Interviewer: How does an antibody grip a surface that mixes lysines and arginines with hydrophobic side chains and exposed backbone? That is the problem posed by this site on KhpA, an RNA-binding protein from Bacillales.

The target is: MKQLIETIVKPLVDFPDDVLVDVIEEDHRVTYKLSVNKIDMGKVIGKQGRVAKAIRTVVYAAGSSQQKKIFLEISE

The starting Fv is: VH: EVQLVQSGGGLVKPGGSLRLSCAASGILSKYDGNSWVRQAPGKGLEWVSVIDFGGSTDYADSVKGRFTISRDNSKNTLYLQMNSLRAEDTAVYYCARMVLYGLEPYGMEYWGQGTLVTVSS VL: DIQMTQSPSSLSASVGDRVTITCRASQSIRKDLNWYQQKPGKAPKLLIYAADNLQSGVPSRFSGSGSETEFTLTISSLHPDDFATYYCQQDWDTDAYTFGQGTKVEIK

Computed backbone of the complex, before any changes:
Amino acid sequence: MKQLIETIVKPLVDFPDDVLVDVIEEDHRVTYKLSVNKIDMGKVIGKQGRVAKAIRTVVYAAGSSQQKKIFLEISE
Amino acid sequence: EVQLVQSGGGLVKPGGSLRLSCAASGILSKYDGNSWVRQAPGKGLEWVSVIDFGGSTDYADSVKGRFTISRDNSKNTLYLQMNSLRAEDTAVYYCARMVLYGLEPYGMEYWGQGTLVTVSS
Amino acid sequence: DIQMTQSPSSLSASVGDRVTITCRASQSIRKDLNWYQQKPGKAPKLLIYAADNLQSGVPSRFSGSGSETEFTLTISSLHPDDFATYYCQQDWDTDAYTFGQGTKVEIK
């Protein structure tokens, strides 16, 4: 999952080396915390949030077989 | 906590103009979207307009060409300029703030208190 | 624009009842549906986002389900505080965040 998120996001940004995915595992959920360079936040969110929505759609579809509910957090 | 405080409502004649304001305070995300939603007396909620963090805007067909959404990021204030007002624009107008990023895209999590606009002869 | 149709338009119920409200979209919106509660003279309050996620601070008697075109808000055991009007709203079409017409839940 972590590698999938990185593979999707790195081509979208100007600073791919700043793309970081942390995993926070809890009893009822797994949160993937995506961090990007602040200059790239607009590219990852996109107009009206459409890029972020597309990324979450792919990530949630790919992780649908996991036992815990998956969340994607996007931050700078 | 986020608070939205609205101002600028009132009584106006058909064809008139009015500007609504919505001042945000608290810990704000700079990447939030901002919307106006209205509710005619005794009726349901109707989405009016949105502006995203990059300044992209959209409008309901019923207000296109007459209403303009804008914001001043230095004052954390959202505006709705309403021109060529009609009787059917009579409603309580709410500003609402929505997260476009973070844990998940959320609906309209924060709402102002509402401002009454009455368009009457 | 995506049309959102709620059913029923109103209902009467007693404290302790199970209440179910449905919302139908004119096209698939996947899970991009939110539910709001509104009391007279107050701003709407977000209850459920993304079809089935409970907003922080909302009692667990509220739940959401559904996907694509048909969605349900359920109150498992109605409390006096739950007499209100409920709205669904889609955010799949980011050009127009349309609402359902509302469902008024009244005291029987």

Designer: Everything here, structures and binding changes alike, comes from computation rather than experiment. Numbering is sequential along each chain; antibody residues are marked heavy or light, and the rest are the target's. Initially, heavy CDR-H2 meets the target's K47–Q48 loop, CDR-H3 lies between its helices and strands, and light-chain aspartates pair with R50, K53 and K69.

Interviewer: What happens with heavy D52N/F53M plus light D52L?

Designer: Predicted affinity is far lower. In the parent sequence, heavy D52 hydrogen-bonds to the Q48 backbone, heavy F53 rests on G42 and I45, and light D52 pairs with K69. The variant cannot be placed reliably, and no single mutation can be blamed.

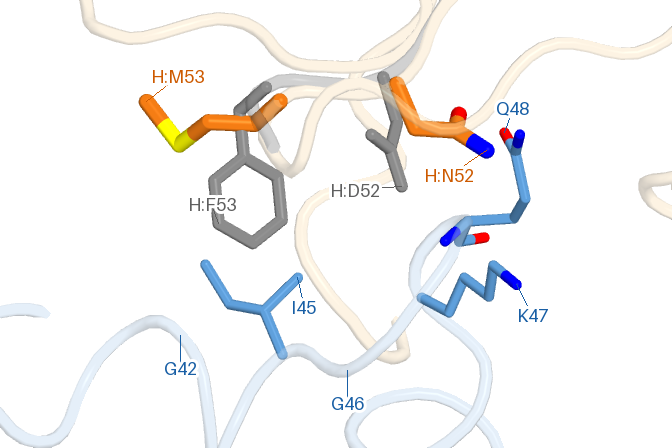
Heavy D52N/F53M, overlaid on the earlier pose, near G42, I45 and Q48, with old side chains gray, new ones orange and target residues blue. Only one of the repeated predictions is pictured each time, with dashes for its possible hydrogen bonds; the description keeps to bonds found in a majority of the models.

Interviewer: And heavy S56D, in CDR-H2?

Designer: Predicted affinity is essentially unchanged. Like serine, aspartate lies against K47 and bonds to Q48 through its backbone. The added charge finds no salt bridge.

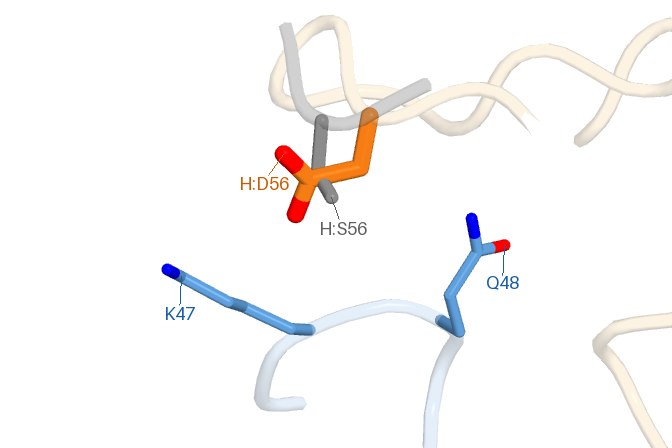
Heavy S56D beside target K47 and Q48.

Interviewer: What about heavy G102R, in CDR-H3?

Designer: It is expected neither to help nor to hurt. Glycine's backbone bonds to R56 and I74 go, and arginine finds no lasting partner. Heavy Y101 leaves M41 while heavy L103 gains A52, perhaps in compensation. The parent sequence stays.

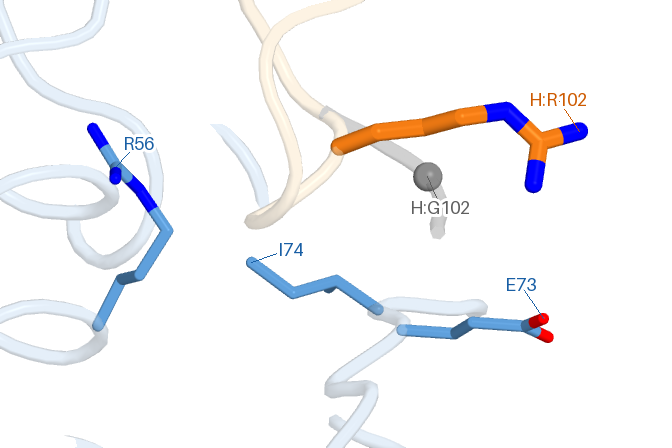
Heavy G102R near target R56, E73 and I74.

Interviewer: How does heavy Y101A fare?

Designer: It is expected to enhance affinity, and joins the parent sequence. Tyrosine touches M41, I45, I74 and S75, whereas alanine keeps only I45. The contacts don't explain the gain, though the ring may fit awkwardly in this version of the loop.

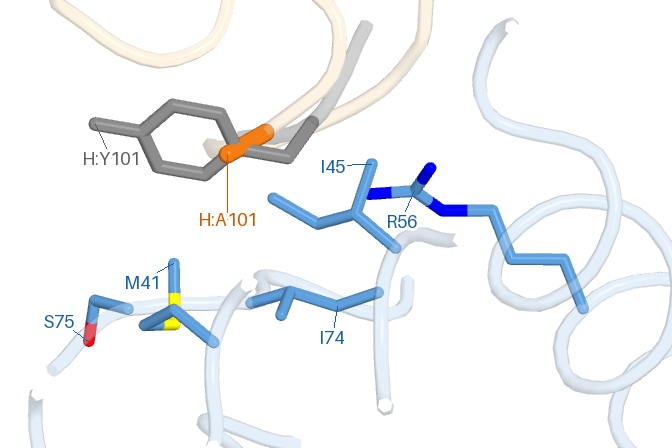
Heavy Y101A with target M41, I45, I74 and S75.

Interviewer: What does heavy F53Y do?

Designer: Binding is about as likely as before, by the model. The ring stays on I45, trading G42 for a hydrogen bond to the G46 backbone, and light T94 settles against R50. The exchange looks even, and phenylalanine remains.

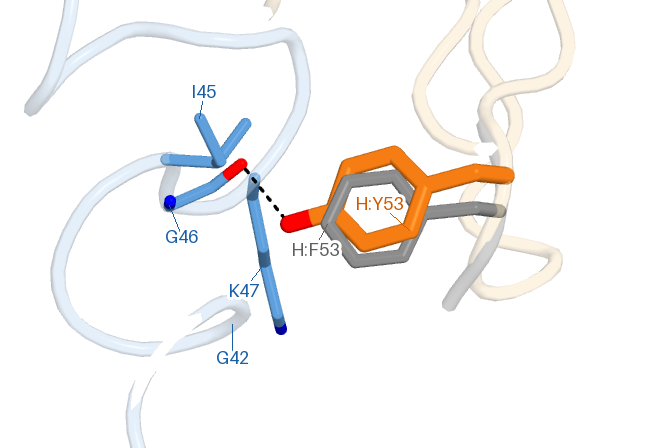
Heavy F53Y beside target G42, I45 and G46.

Interviewer: Suppose we take heavy K30R/D52Q with light Y97Q?

Designer: That is expected to reduce affinity sharply. Beforehand, heavy K30 pairs with E76 close to the like-charged K38, heavy D52 holds the Q48 backbone, and light Y97 grazes Q48. Afterwards no dependable pose emerges. Both variants that replace heavy D52 share this fate, which is suggestive, but neither isolates it.

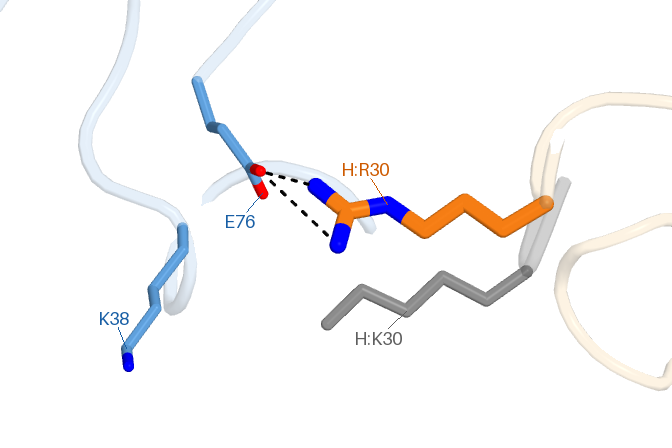
Heavy K30R near target K38 and E76.

Interviewer: What comes of heavy D58V?

Designer: Predicted affinity is higher, so valine is carried forward. Aspartate only brushes Q48 and R50 in the current parent sequence. Valine sits against Q48, and light Y97 gains a hydrogen bond to it, although heavy L100 loses touch. A small nonpolar neighbor may position that glutamine better than an unpaired charge does.

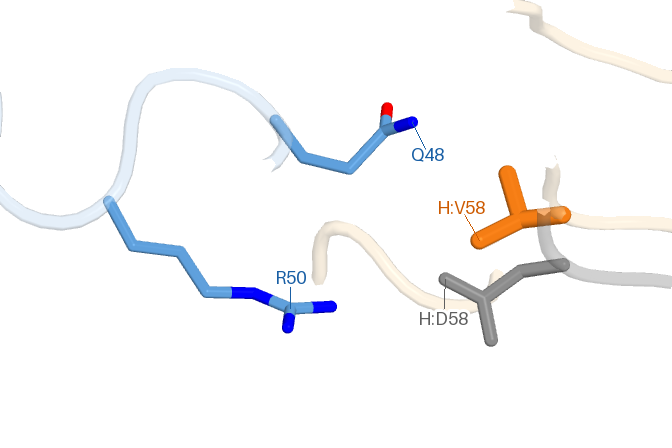
Heavy D58V near target Q48 and R50.

Interviewer: And heavy G54M/E104G/P105F?

Designer: This variant is more likely to bind, by the model, and becomes the parent sequence. Methionine covers G42, G46 and K47, where glycine had no regular contact. Heavy G104 gives up glutamate's contacts with Y60 and F71 for backbone bonds to K53 and R56. Heavy F105 keeps proline's contact with R56 and adds Y60 and F71.

Meanwhile heavy L103 reaches A52 and I55 and pairs with the L72 backbone, while heavy G102 releases I74 and heavy Y31 leaves I45. Better burial of hydrophobic surface plausibly helps, but the mutations share the credit.

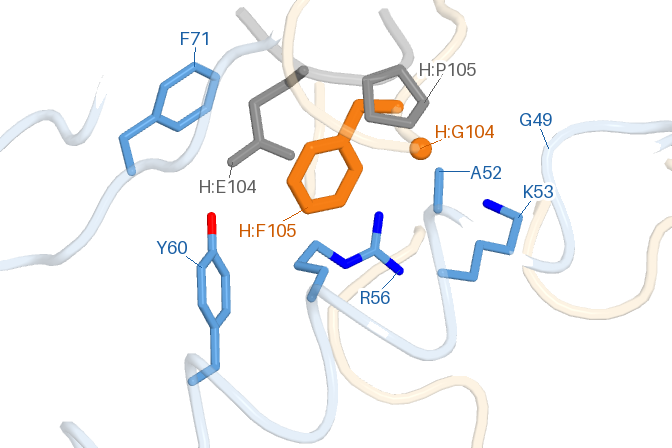
Heavy E104G/P105F, with the old binder overlaid on the new pose, near target K53, R56, Y60 and F71.

Interviewer: What about heavy S29Y/E109L with light D52E?

Designer: The combination is expected to hurt. Heavy Y29 merely skims the target, and heavy 109 stays out of contact. Light E52 touches K69 without aspartate's salt bridge or backbone bond. Heavy F105 also leaves Y60 and F71, losses that new contacts on I45 apparently cannot offset.

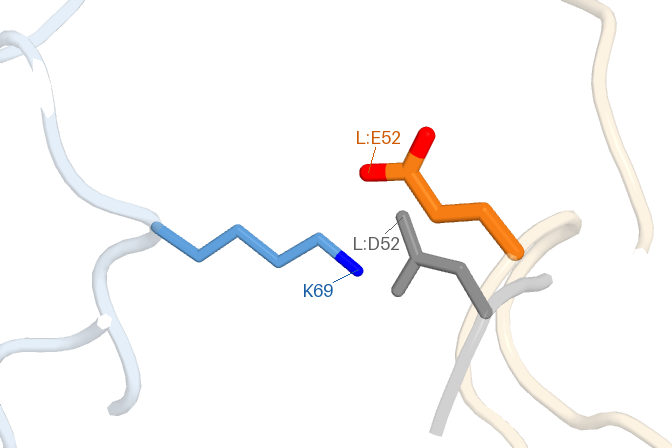
Light D52E beside target K69.

Interviewer: How about heavy V58D/F105Y with light D91N?

Designer: Predicted affinity is lower. Heavy D58 hydrogen-bonds to Q48 where valine packed, and light N91 retains the backbone bond to K53. Heavy Y105 abandons R56, Y60 and F71 for Q48, and the heavy K30–E76 salt bridge breaks. The displaced ring may matter, but this also undoes the favorable D58V.

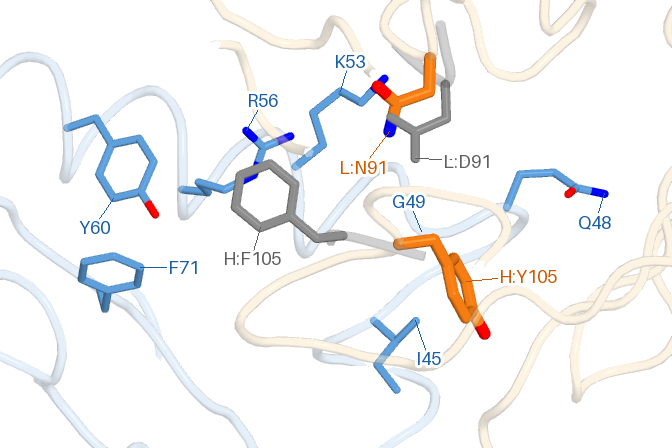
Heavy F105Y and light D91N among target Q48, K53, R56, Y60 and F71.

Interviewer: And heavy F53Y/G102R with light N53F?

Designer: By the model, it is less likely to bind. Heavy Y53 keeps I45 but loses G42, and heavy R102, like glycine, hardly engages. Light F53 exchanges hydrogen bonds to R29 and K69 for packing on Y60 and K69, keeping F71. Heavy K30 and Y31 lose their bonds to E76, though heavy S29 gains one. Both heavy mutations were neutral earlier, which casts suspicion on light N53F, but the parent sequence has since changed.

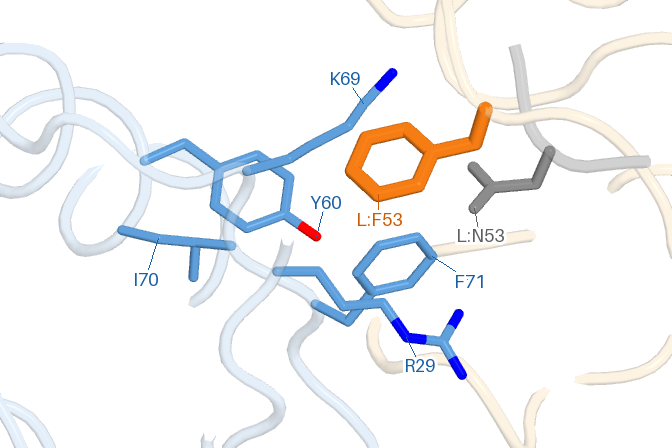
Light N53F near target R29, Y60, K69 and F71.

Interviewer: What follows from heavy G102L/L103D with light T94W?

Designer: A large drop in predicted affinity. Heavy L103 normally nestles among A52, I55, L72 and I74; aspartate scarcely reaches the target and loses the backbone bonds too. Heavy L102 picks up E73, while light W94 keeps R50 but loses Q48 and K53. A charge probably suits that hydrophobic pocket poorly, though the other mutations may contribute.

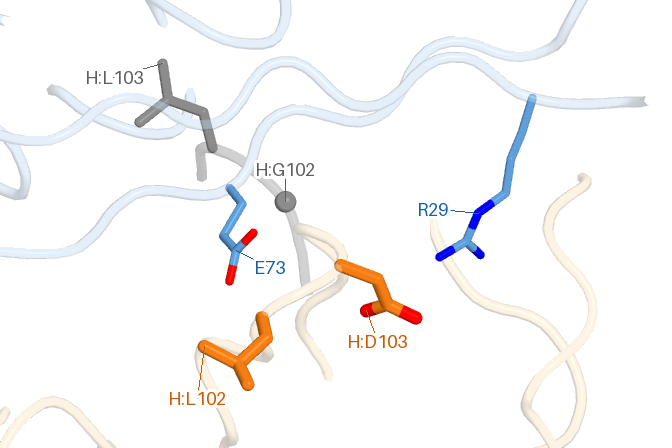
Heavy G102L/L103D, with the old binder overlaid on the new pose, near target R29 and E73.

Interviewer: What about heavy G102D alone?

Designer: Predicted affinity holds about level, and glycine stays. Aspartate leans on F71, which glycine only grazes, but heavy F105 and light Y49 lose that residue, and light N53 releases R29. With arginine also neutral alone, the position seems tolerant.

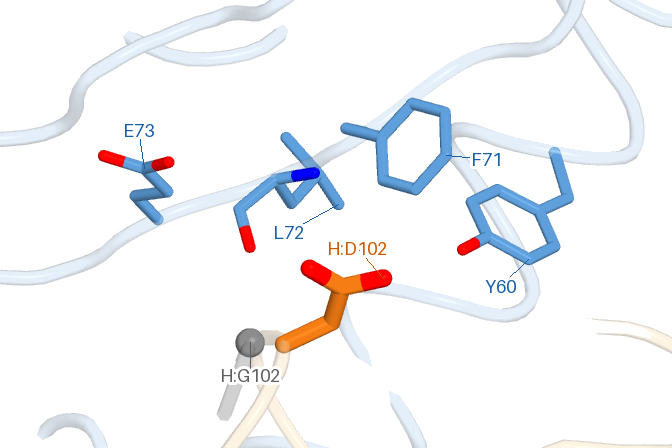
Heavy G102D near target F71, L72 and E73.

Interviewer: And heavy D52S?

Designer: It is expected to hurt greatly. Serine still touches Q48 but loses the hydrogen bond to its backbone. Light Y97 also releases Q48 and heavy M54 leaves K47, although heavy S56 gains a bond to Q48. The carboxylate seems to organize the grip on this loop, consistent with the asparagine and glutamine variants.

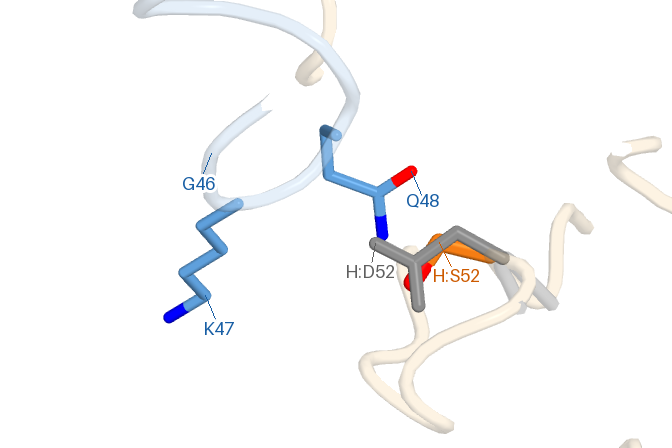
Heavy D52S beside target G46, K47 and Q48.

Interviewer: What does light D91R do, in CDR-L3?

Designer: It is expected to reduce affinity. Arginine bonds to the Q48 backbone, giving up aspartate's backbone bond to K53, and heavy L103 slips from A52 and I55. A long positive side chain near K53 may unsettle the fit.

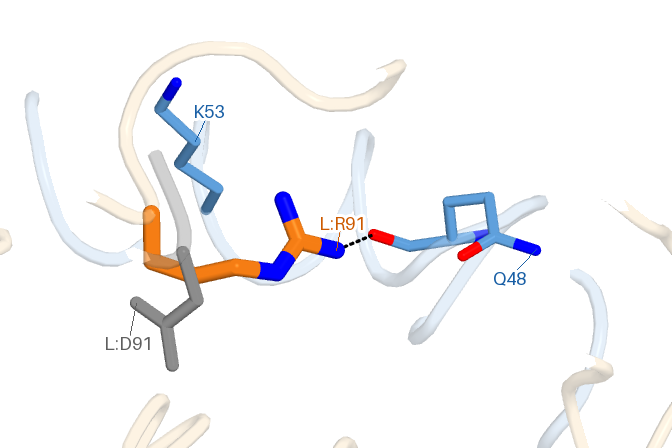
Light D91R near target Q48 and K53.

Interviewer: How does light Y97N fare?

Designer: The variant is much less likely to bind, by the model. Tyrosine hydrogen-bonds to Q48, while the shorter asparagine makes no lasting contact. Heavy L103 also loses I55 and L72, so the ring may support CDR-H3 as well.

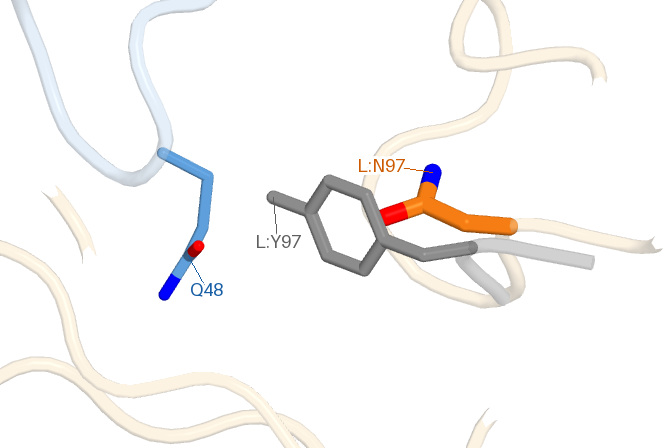
Light Y97N near target Q48.

Interviewer: What about heavy M98N/A101Y with light D52E?

Designer: Predicted affinity is higher, and all are kept. Heavy 98 is out of contact before and after, and heavy Y101, replacing an alanine that skims F71 and E73, has no stable contact in this remodelled loop. Light E52 loses the backbone bond to K69 but this time keeps the salt bridge. Heavy Y31 regains I45, heavy S56 adds a bond to Q48 and heavy G102 pairs with I74, while heavy F105 leaves Y60. The benefit may be indirect, and cannot be assigned to one mutation.

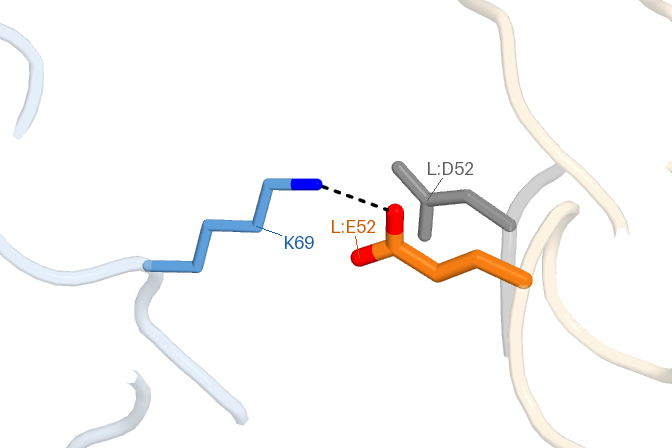
Light D52E next to target K69.

Interviewer: Which design comes out best overall?

Designer: That last variant, with far higher predicted affinity than the start and a confidently modelled interface. It carries heavy G54M/D58V/M98N/E104G/P105F and light D52E, with heavy 101 back to tyrosine.

Its sequence is: VH: EVQLVQSGGGLVKPGGSLRLSCAASGILSKYDGNSWVRQAPGKGLEWVSVIDFMGSTVYADSVKGRFTISRDNSKNTLYLQMNSLRAEDTAVYYCARNVLYGLGFYGMEYWGQGTLVTVSS VL: DIQMTQSPSSLSASVGDRVTITCRASQSIRKDLNWYQQKPGKAPKLLIYAAENLQSGVPSRFSGSGSETEFTLTISSLHPDDFATYYCQQDWDTDAYTFGQGTKVEIK

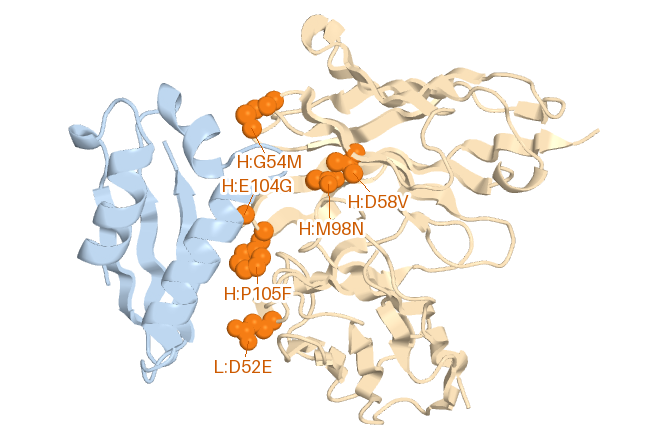
The final complex, with the target pale blue, the antibody pale orange and side chains that differ from the start as orange spheres.

Interviewer: So what does this target want from a binder?

Designer: The predictions favor a precise grip on Q48: aspartate at heavy 52 for its backbone, tyrosine at light 97 for a hydrogen bond, and valine at heavy 58 alongside. Single mutations support each of these.

Less directly, they favor hydrophobic cover: heavy F53 and M54 over the G42–K47 stretch, heavy L103 in the pocket between helix and strand, and heavy F105 on R56 and F71, with heavy G104 offering backbone bonds. Around these, acidic light residues at 32, 52, 91 and 95 meet the target's positive charges, and heavy K30 and Y31 hold E76.

Heavy 56 and 102 appear more forgiving. The predictions argue against replacing heavy D52, shortening light Y97, putting arginine at light 91 and, with less certainty, placing a charge at heavy 103.